# Reshaping a minibinder against a DUF2384 protein

The starting design is a 64-residue minibinder with three helices, and its target is a DUF2384 domain-containing protein from a Gammaproteobacteria bacterium. All structures and binding effects here are model predictions, not experimental findings.

Target: MNNVATKMFFRLAEEWGLNRNQQITLLGAPSERTFYRWRSGHIAHLPHDTLERISVLSGIRDATHVLLPIPERANAWVKRPNETFGGRSALDVMLLGRVEHLYQVRRLLESWIA

Starting design: EEEIEEELIEIQEILEEAIPKPPPGFKEKLEEKVEKVEKKHHHLHHHKKLIEKFKKVVKKIKKQ

A model of the two together, with the target as the first chain:
């Protein structure tokens, strides 16, 4: 349900060490008041865009843990600068702000998996 | 025991650097590294689960 989705996102945010602005960007740029409501668990309804973003982010997190068995290093990988990203991290790409950027990162990780 | 952890961390660093684009023959080289660690430390049960996870990664990644 909506509470499960937000709990998953905020757990992921802790694992990745995201600051507040990064969390807001990844959720689709809700207002600060709306972000507070989601964080506090007072949620009547999540927008479809936000649910989609959380689903894609969860897939990214899962793919990192499939490929990188040491979990704390898997969590840290999203901030690791990468030559394939032109020196940016996967998180930097995700923070470009559009849902397509989240799919871009997920597709790259999934392209490793047979 | 501390040696096996360092070896597994080294293997994971190789994975971390190769994502998102593996160099040619990466799967085979990774498999060799994981097998060497497993063979070298076959008596150490403490890291069996982690070694099995690395073996699963080798099986799951695409051959390039």
């Amino acid at each position: 349900m909506n509470n499960v989705a937000t709990k998953m996102f905020f757990r992921l945010a802790e694992e990745w060490g995201l600051n507040r602005n990064q969390q807001i960007t990844l959720l689709g740029a809700p207002s600060e008041r709306t972000f507070y409501r989601w964080r506090s668990g007072h949620i009547a309804h999540l927008p479809h865009d936000t649910l989609e973003r959380i689903s894609v982010l969860s897939g990214i997190r899962d793919a990192t843990h499939v490929l990188l068995p040491i979990p704390e290093r898997a969590n840290a990988w999203v901030k690791r600068p990468n030559e394939t990203f032109g020196g940016r991290s996967a998180l930097d790409v995700m923070l470009l702000g559009r849902v397509e950027h989240l799919y871009q990162v997920r597709r790259l990780l999934e392209s490793w998996i047979a | 025991e501390e040696e096996i952890e360092e070896e597994l961390i080294e293997i994971q660093e190789i994975l971390e650097e190769a994502i998102p684009k593996p160099p040619p023959g990466f799967k085979e080289k990774l498999e060799e590294k994981v097998e060497k660690v497993e063979k070298k430390h076959h008596h150490l049960h403490h890291h069996k689960k982690l070694i099995e996870k690395f073996k699963k990664v080798v099986k799951k990644i695409k051959k390039q």

Below, residues numbered 66 or higher belong to the target, and lower numbers to the binder. Helix 1 lies against L68 and I70, while its glutamates E13, E16 and E17 form salt bridges with R73 and R80. The end of that helix, the next loop and F26 of helix 2 gather around W112. Helix 3 covers P69, and the binder's tail follows the target's last residues.

## 1. Is A18->V/K62->L an upgrade over the starting design?

No, it is a predicted downgrade. At the end of helix 1, alanine rests against W112, whereas valine only grazes it, perhaps because a branched side chain fits awkwardly. In the tail, leucine keeps the backbone hydrogen bond to W112 but loses lysine's contacts with S111. Either swap could be responsible.

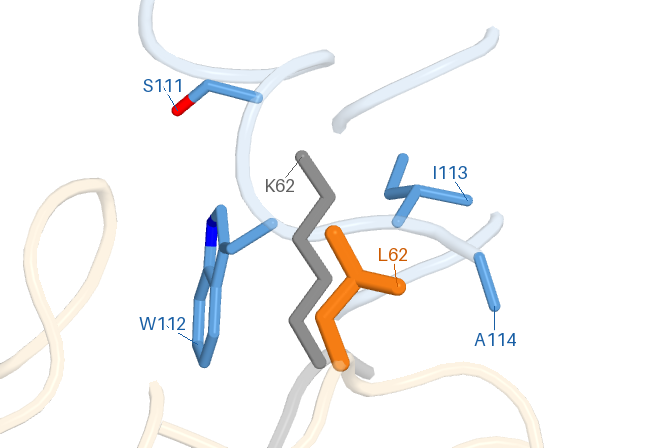
K62->L beside target S111, W112, I113 and A114, with the old side chain gray, the new one orange and the target's residues blue. Dashes in these pictures mark polar contacts in a single prediction; some don't hold up in repeat predictions, and the text doesn't count them.

## 2. Is I9->K/K60->R likely to hurt the interaction?

No, predicted binding stays about the same, and the starting design remains. Lysine in helix 1 still lies against R73, though it brings two positive charges together. Arginine at the end of helix 3 keeps the hydrogen bond to A114, which needs only backbone atoms.

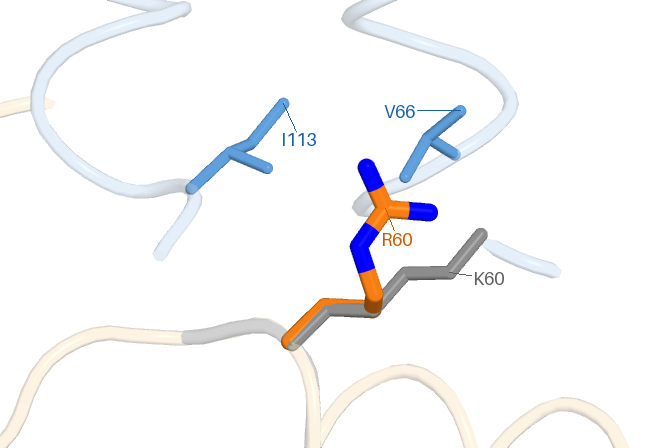
K60->R near target V66 and I113.

## 3. How does I9->L/Q12->N alter recognition of the target?

Modelled recognition improves, making this mutant the best design so far. Both swaps are in helix 1. Leucine takes over isoleucine's contact with R73, and the shorter asparagine keeps the hydrogen bond to the I70 backbone while letting go of L68. Some neighbouring packing also disappears, so the contacts do not explain the gain.

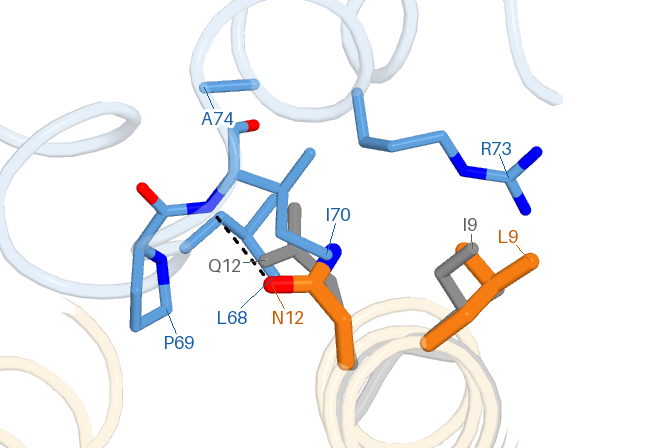
I9->L and Q12->N with target L68, P69, I70, R73 and A74.

## 4. Is A18->W/F26->E an upgrade over the best design so far?

No, it is a downgrade in the prediction. Tryptophan at 18 still touches W112, but glutamate at 26 gives up phenylalanine's contact with it, and K62 stops packing against W112 and I113. A charged group is probably a poor substitute for a ring here, though the added bulk at 18 may also matter.

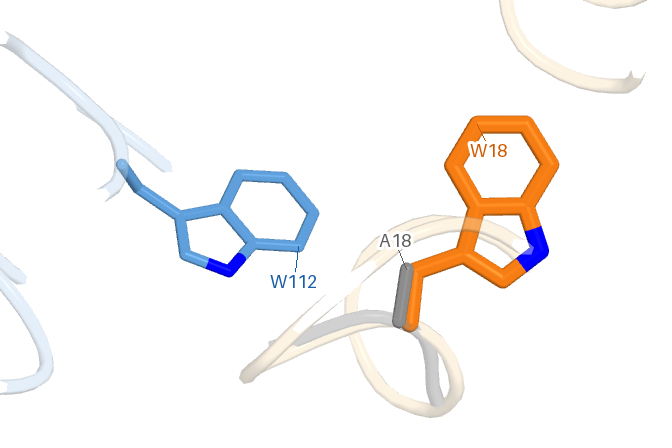
A18->W beside target W112.

## 5. Would E16->Q/F54->L be expected to hurt binding?

Yes, predicted binding suffers badly. Neutral glutamine hydrogen-bonds to R73 but cannot replace glutamate's salt bridges to R73 and R80. In helix 3, leucine reaches only P69, where phenylalanine also reaches I70, and N12 loses its hydrogen bond. The missing charge is a plausible cause, but both sites change.

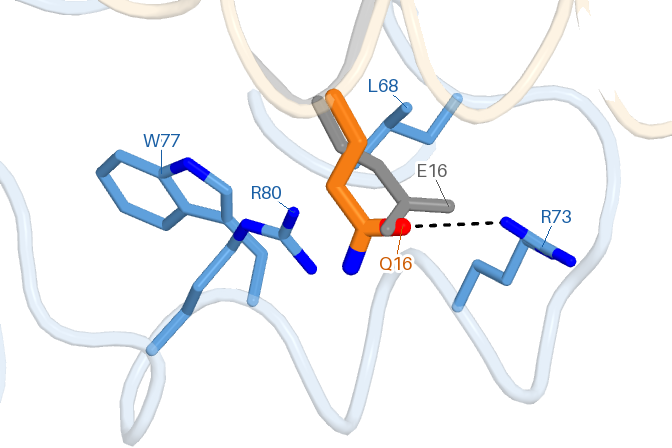
E16->Q among target L68, R73, W77 and R80.

## 6. What does P22->I/F54->L do to recognition?

Computed recognition worsens sharply. Isoleucine keeps proline's contact with W112, although it presumably leaves the loop more flexible. L54 again misses I70, and the hydrogen bonds from N12 to I70 and K62 to S111 vanish. With E16 intact this time, suspicion grows that the smaller side chain at 54 unsettles the fit.

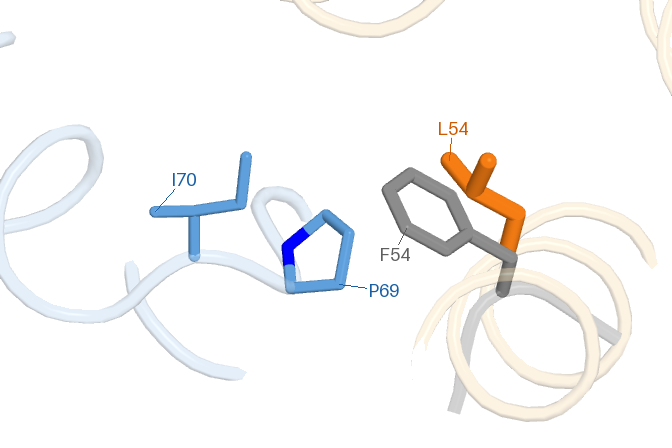
F54->L beside target P69 and I70.

## 7. Does E17->R/F26->Y improve on the best design so far?

No, it is a large predicted downgrade. Arginine replaces a salt bridge to R80 with a like charge, which should repel. Tyrosine adds only a hydroxyl to F26, yet has no steady contact with W112. Packing against L68 and P69 also thins, suggesting that the disturbance spreads.

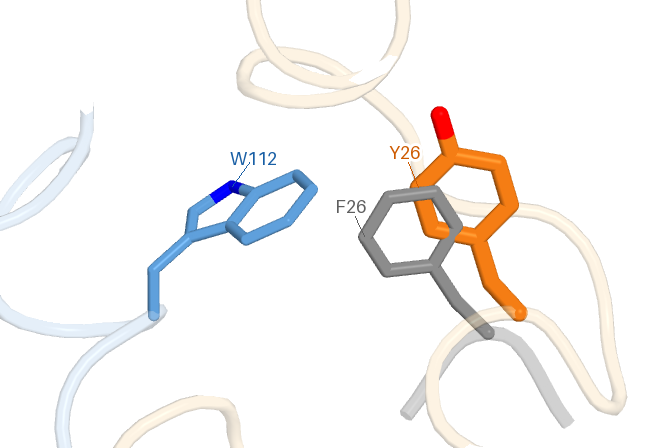
F26->Y near target W112.

## 8. Is E16->L/V57->H likely to weaken the interaction?

Yes, it is predicted to weaken it greatly. The model cannot place this mutant reliably, so its new contacts are unknown. Chemically, leucine cannot pair with the arginines as E16 does, and histidine puts a polar ring where V57 of helix 3 meets nonpolar L67 and P69.

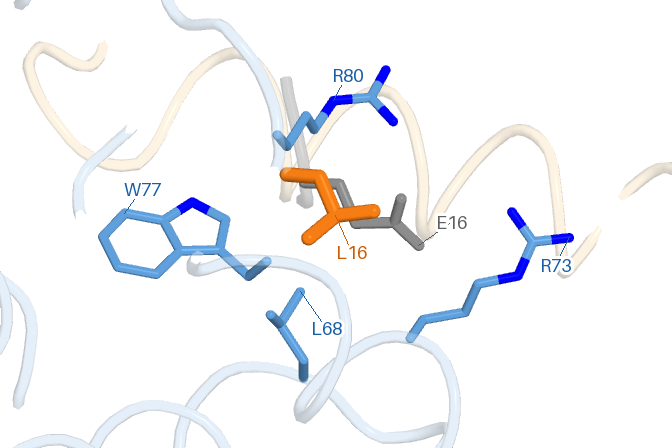
E16->L with target L68, R73, W77 and R80.

## 9. How does I19->H/L50->I change the way the binder recognises its target?

Predicted recognition worsens. At the end of helix 1, I19 nestles among L67, L68, W77 and W112, whereas histidine shows only a backbone hydrogen bond to W112. In helix 3, isoleucine preserves the contact between position 50 and P69. The lost hydrophobic packing at 19 therefore seems the likelier cause.

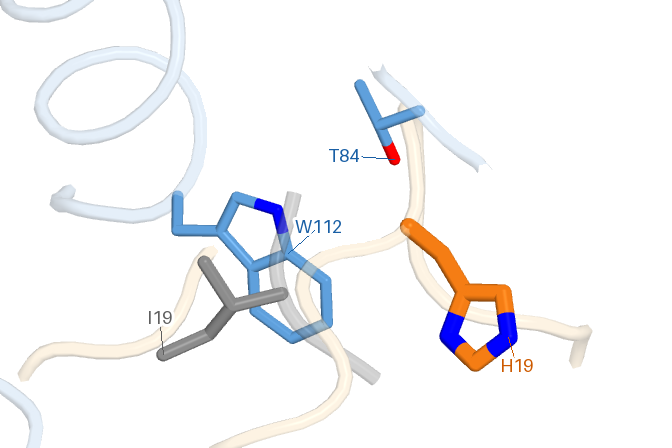
I19->H with target T84 and W112, the old binder laid onto the new pose.

## 10. Is P22->I/K53->V/K60->W a step up for binding?

No, it is a long step down in the prediction, with no trustworthy bound arrangement. The swaps remove the loop proline beside W112, put a branched residue with little liking for helices beside P69, and add a bulky ring near A114. Their effects cannot be separated.

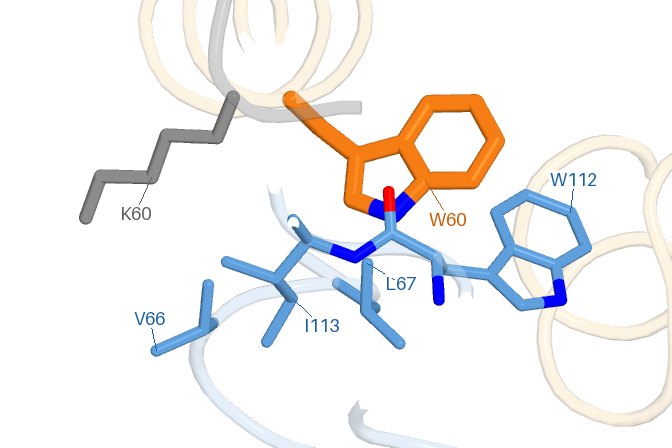
K60->W near target V66, L67, W112 and I113, the mutant laid onto the earlier design's pose.

## 11. Is E16->D/P22->D likely to harm the interaction?

Yes, the predicted harm is severe. Aspartate at 16 keeps the charge and the salt bridge to R80, but loses R73, L68 and W77, suggesting that reach matters as well as charge. D22 still touches W112, although the neighbouring P20 loses its hydrogen bond to that residue. N12 and K62 lose hydrogen bonds too.

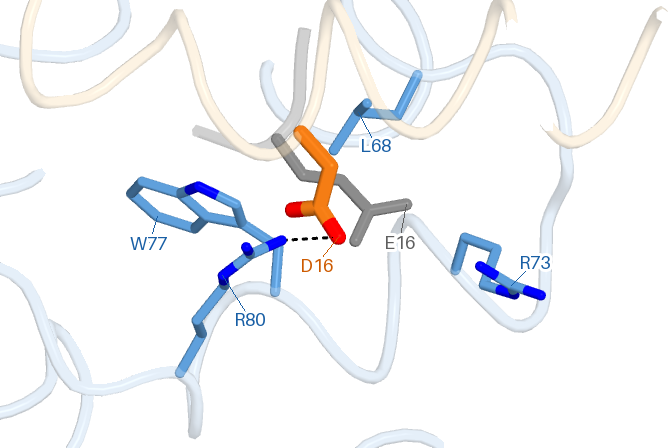
E16->D among target L68, R73, W77 and R80.

## 12. How does E13->W/A18->W affect recognition?

Modelled recognition becomes much worse. Position 13 trades its salt bridge with R73 for glancing contacts with R73 and R80, while W18 only brushes W112. Neither large ring finds a snug place, so their bulk apparently offers little to offset the lost charge pair.

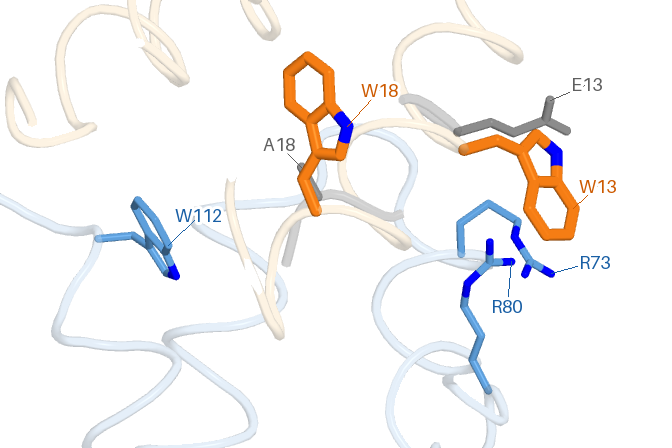
E13->W and A18->W with target R73, R80 and W112.

## 13. Is L15->Q/F54->L/K60->R an upgrade?

No, it is a steep predicted downgrade. In helix 1, glutamine exchanges leucine's packing on L68 for a hydrogen bond to the L67 backbone. R60 adds a contact with V66. As in both earlier L54 mutants, position 54 misses I70 and N12 loses its hydrogen bond. The pattern implicates F54->L, although that swap never appears alone.

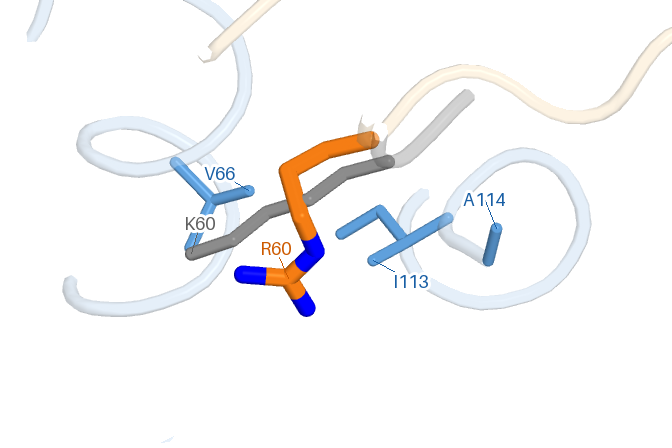
K60->R with target V66, I113 and A114.

## 14. Should E16->L/F54->H be expected to hurt binding?

Yes, predicted binding falls a long way, and the model finds no dependable placement. Leucine removes the charge facing R73 and R80, while histidine offers a smaller, more polar ring to P69 and I70. Either could plausibly undermine the interface.

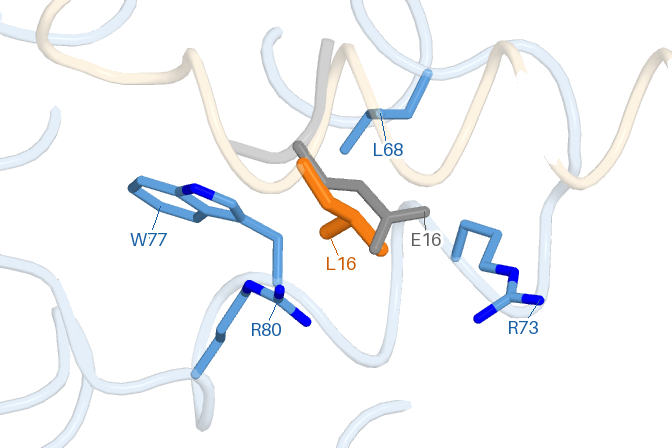
E16->L near target L68, R73, W77 and R80.

## 15. How does L15->M/P20->A alter recognition?

Predicted recognition improves, and this mutant becomes the best design so far. Flexible methionine keeps leucine's contact with L68 and also reaches L67 and W112. In the loop, alanine gives up proline's packing on T84 and L108 and its hydrogen bond to W112. It instead touches N82 and hydrogen-bonds to T84 through its backbone, which now has the NH that proline lacks. Both changes could contribute.

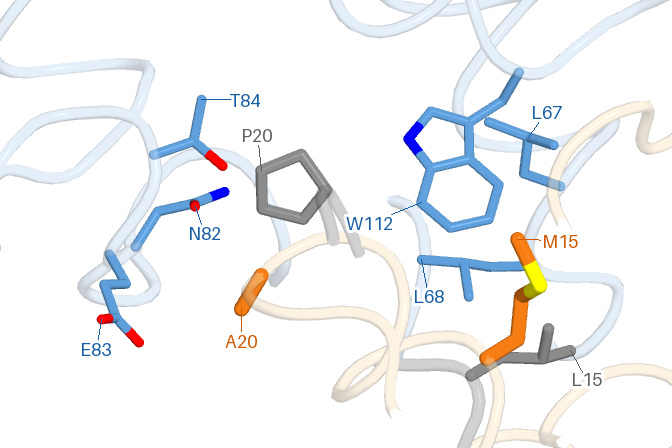
L15->M and P20->A with target L67, L68, N82, T84 and W112, the old binder laid onto the new pose.

## 16. Is L30->F/K53->D/K60->L an upgrade over the best design so far?

Yes, it is a predicted upgrade, and all three swaps are kept. L60 retains the backbone bond to A114 and adds hydrophobic packing against V66 and I113, the most visible explanation. D53 touches P69 as lysine does, and position 30 in helix 2 has no steady target contact before or after. Elsewhere, E16 and I19 gain backbone hydrogen bonds, while I70 picks up L50 and loses L9 and F54. No single swap can take the credit.

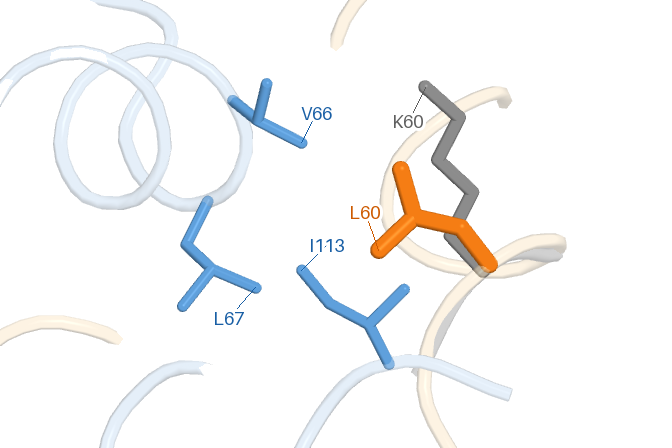
K60->L beside target V66, L67 and I113.

## 17. Is E32->N/K56->Y likely to hurt the interaction?

No, the predicted interaction stays much the same, and the swaps are not kept. Position 32 in helix 2 remains without a steady target contact. In helix 3, tyrosine just brushes V66 where lysine has no lasting contact, probably too little to matter.

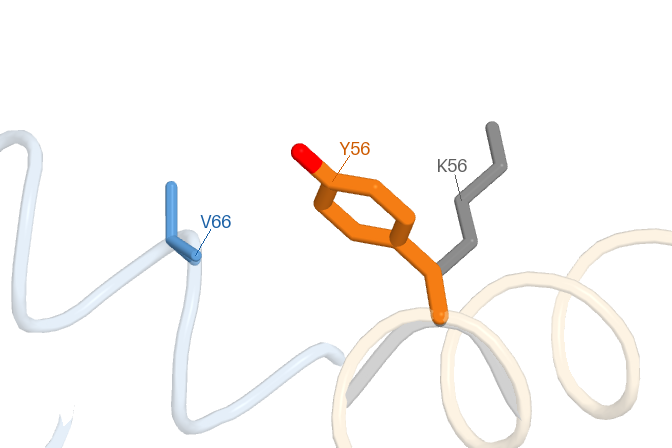
K56->Y near target V66.

## What does this target want from a binder?

The best design overall is mutant 16, carrying I9->L/Q12->N/L15->M/P20->A/L30->F/K53->D/K60->L. It is predicted to bind far better than the starting design, with a confidently modelled interface.

Final design: EEEIEEELLEINEIMEEAIAKPPPGFKEKFEEKVEKVEKKHHHLHHHKKLIEDFKKVVKLIKKQ

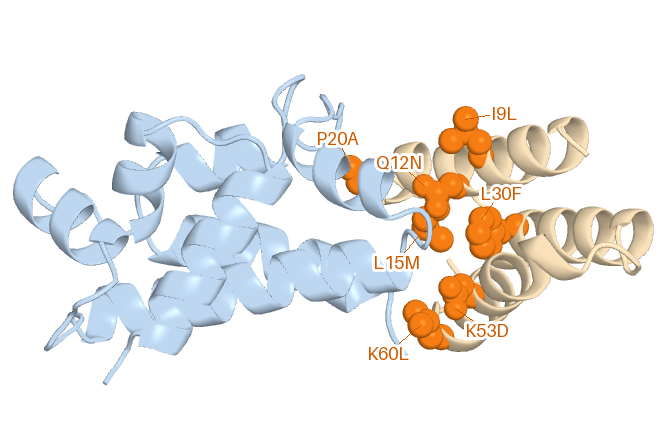
The final complex, with the target pale blue, the binder pale orange and side chains that differ from the start as orange spheres.

Because swaps come in groups, the lessons for individual positions are inferences. The predictions favor glutamates at binder positions 13, 16 and 17, facing the target's R73 and R80. E16 spans both arginines, and every mutant that replaces it fares far worse, even with aspartate.

Around the target's L67, L68, W77 and W112, they favor nonpolar side chains: methionine at 15, isoleucine at 19, a small alanine at 18, proline at 22 and phenylalanine at 26. Over P69 they favor F54 and V57, with N12 bonding to the I70 backbone nearby. Leucine at 9 and 60 and alanine at 20 accompany predicted gains, and the backbone at 60 and 62 pairs with the target's end.

The predictions argue against removing or reversing the charges facing the arginines, shrinking F54, enlarging A18, or putting polar side chains at 15, 19 and 57.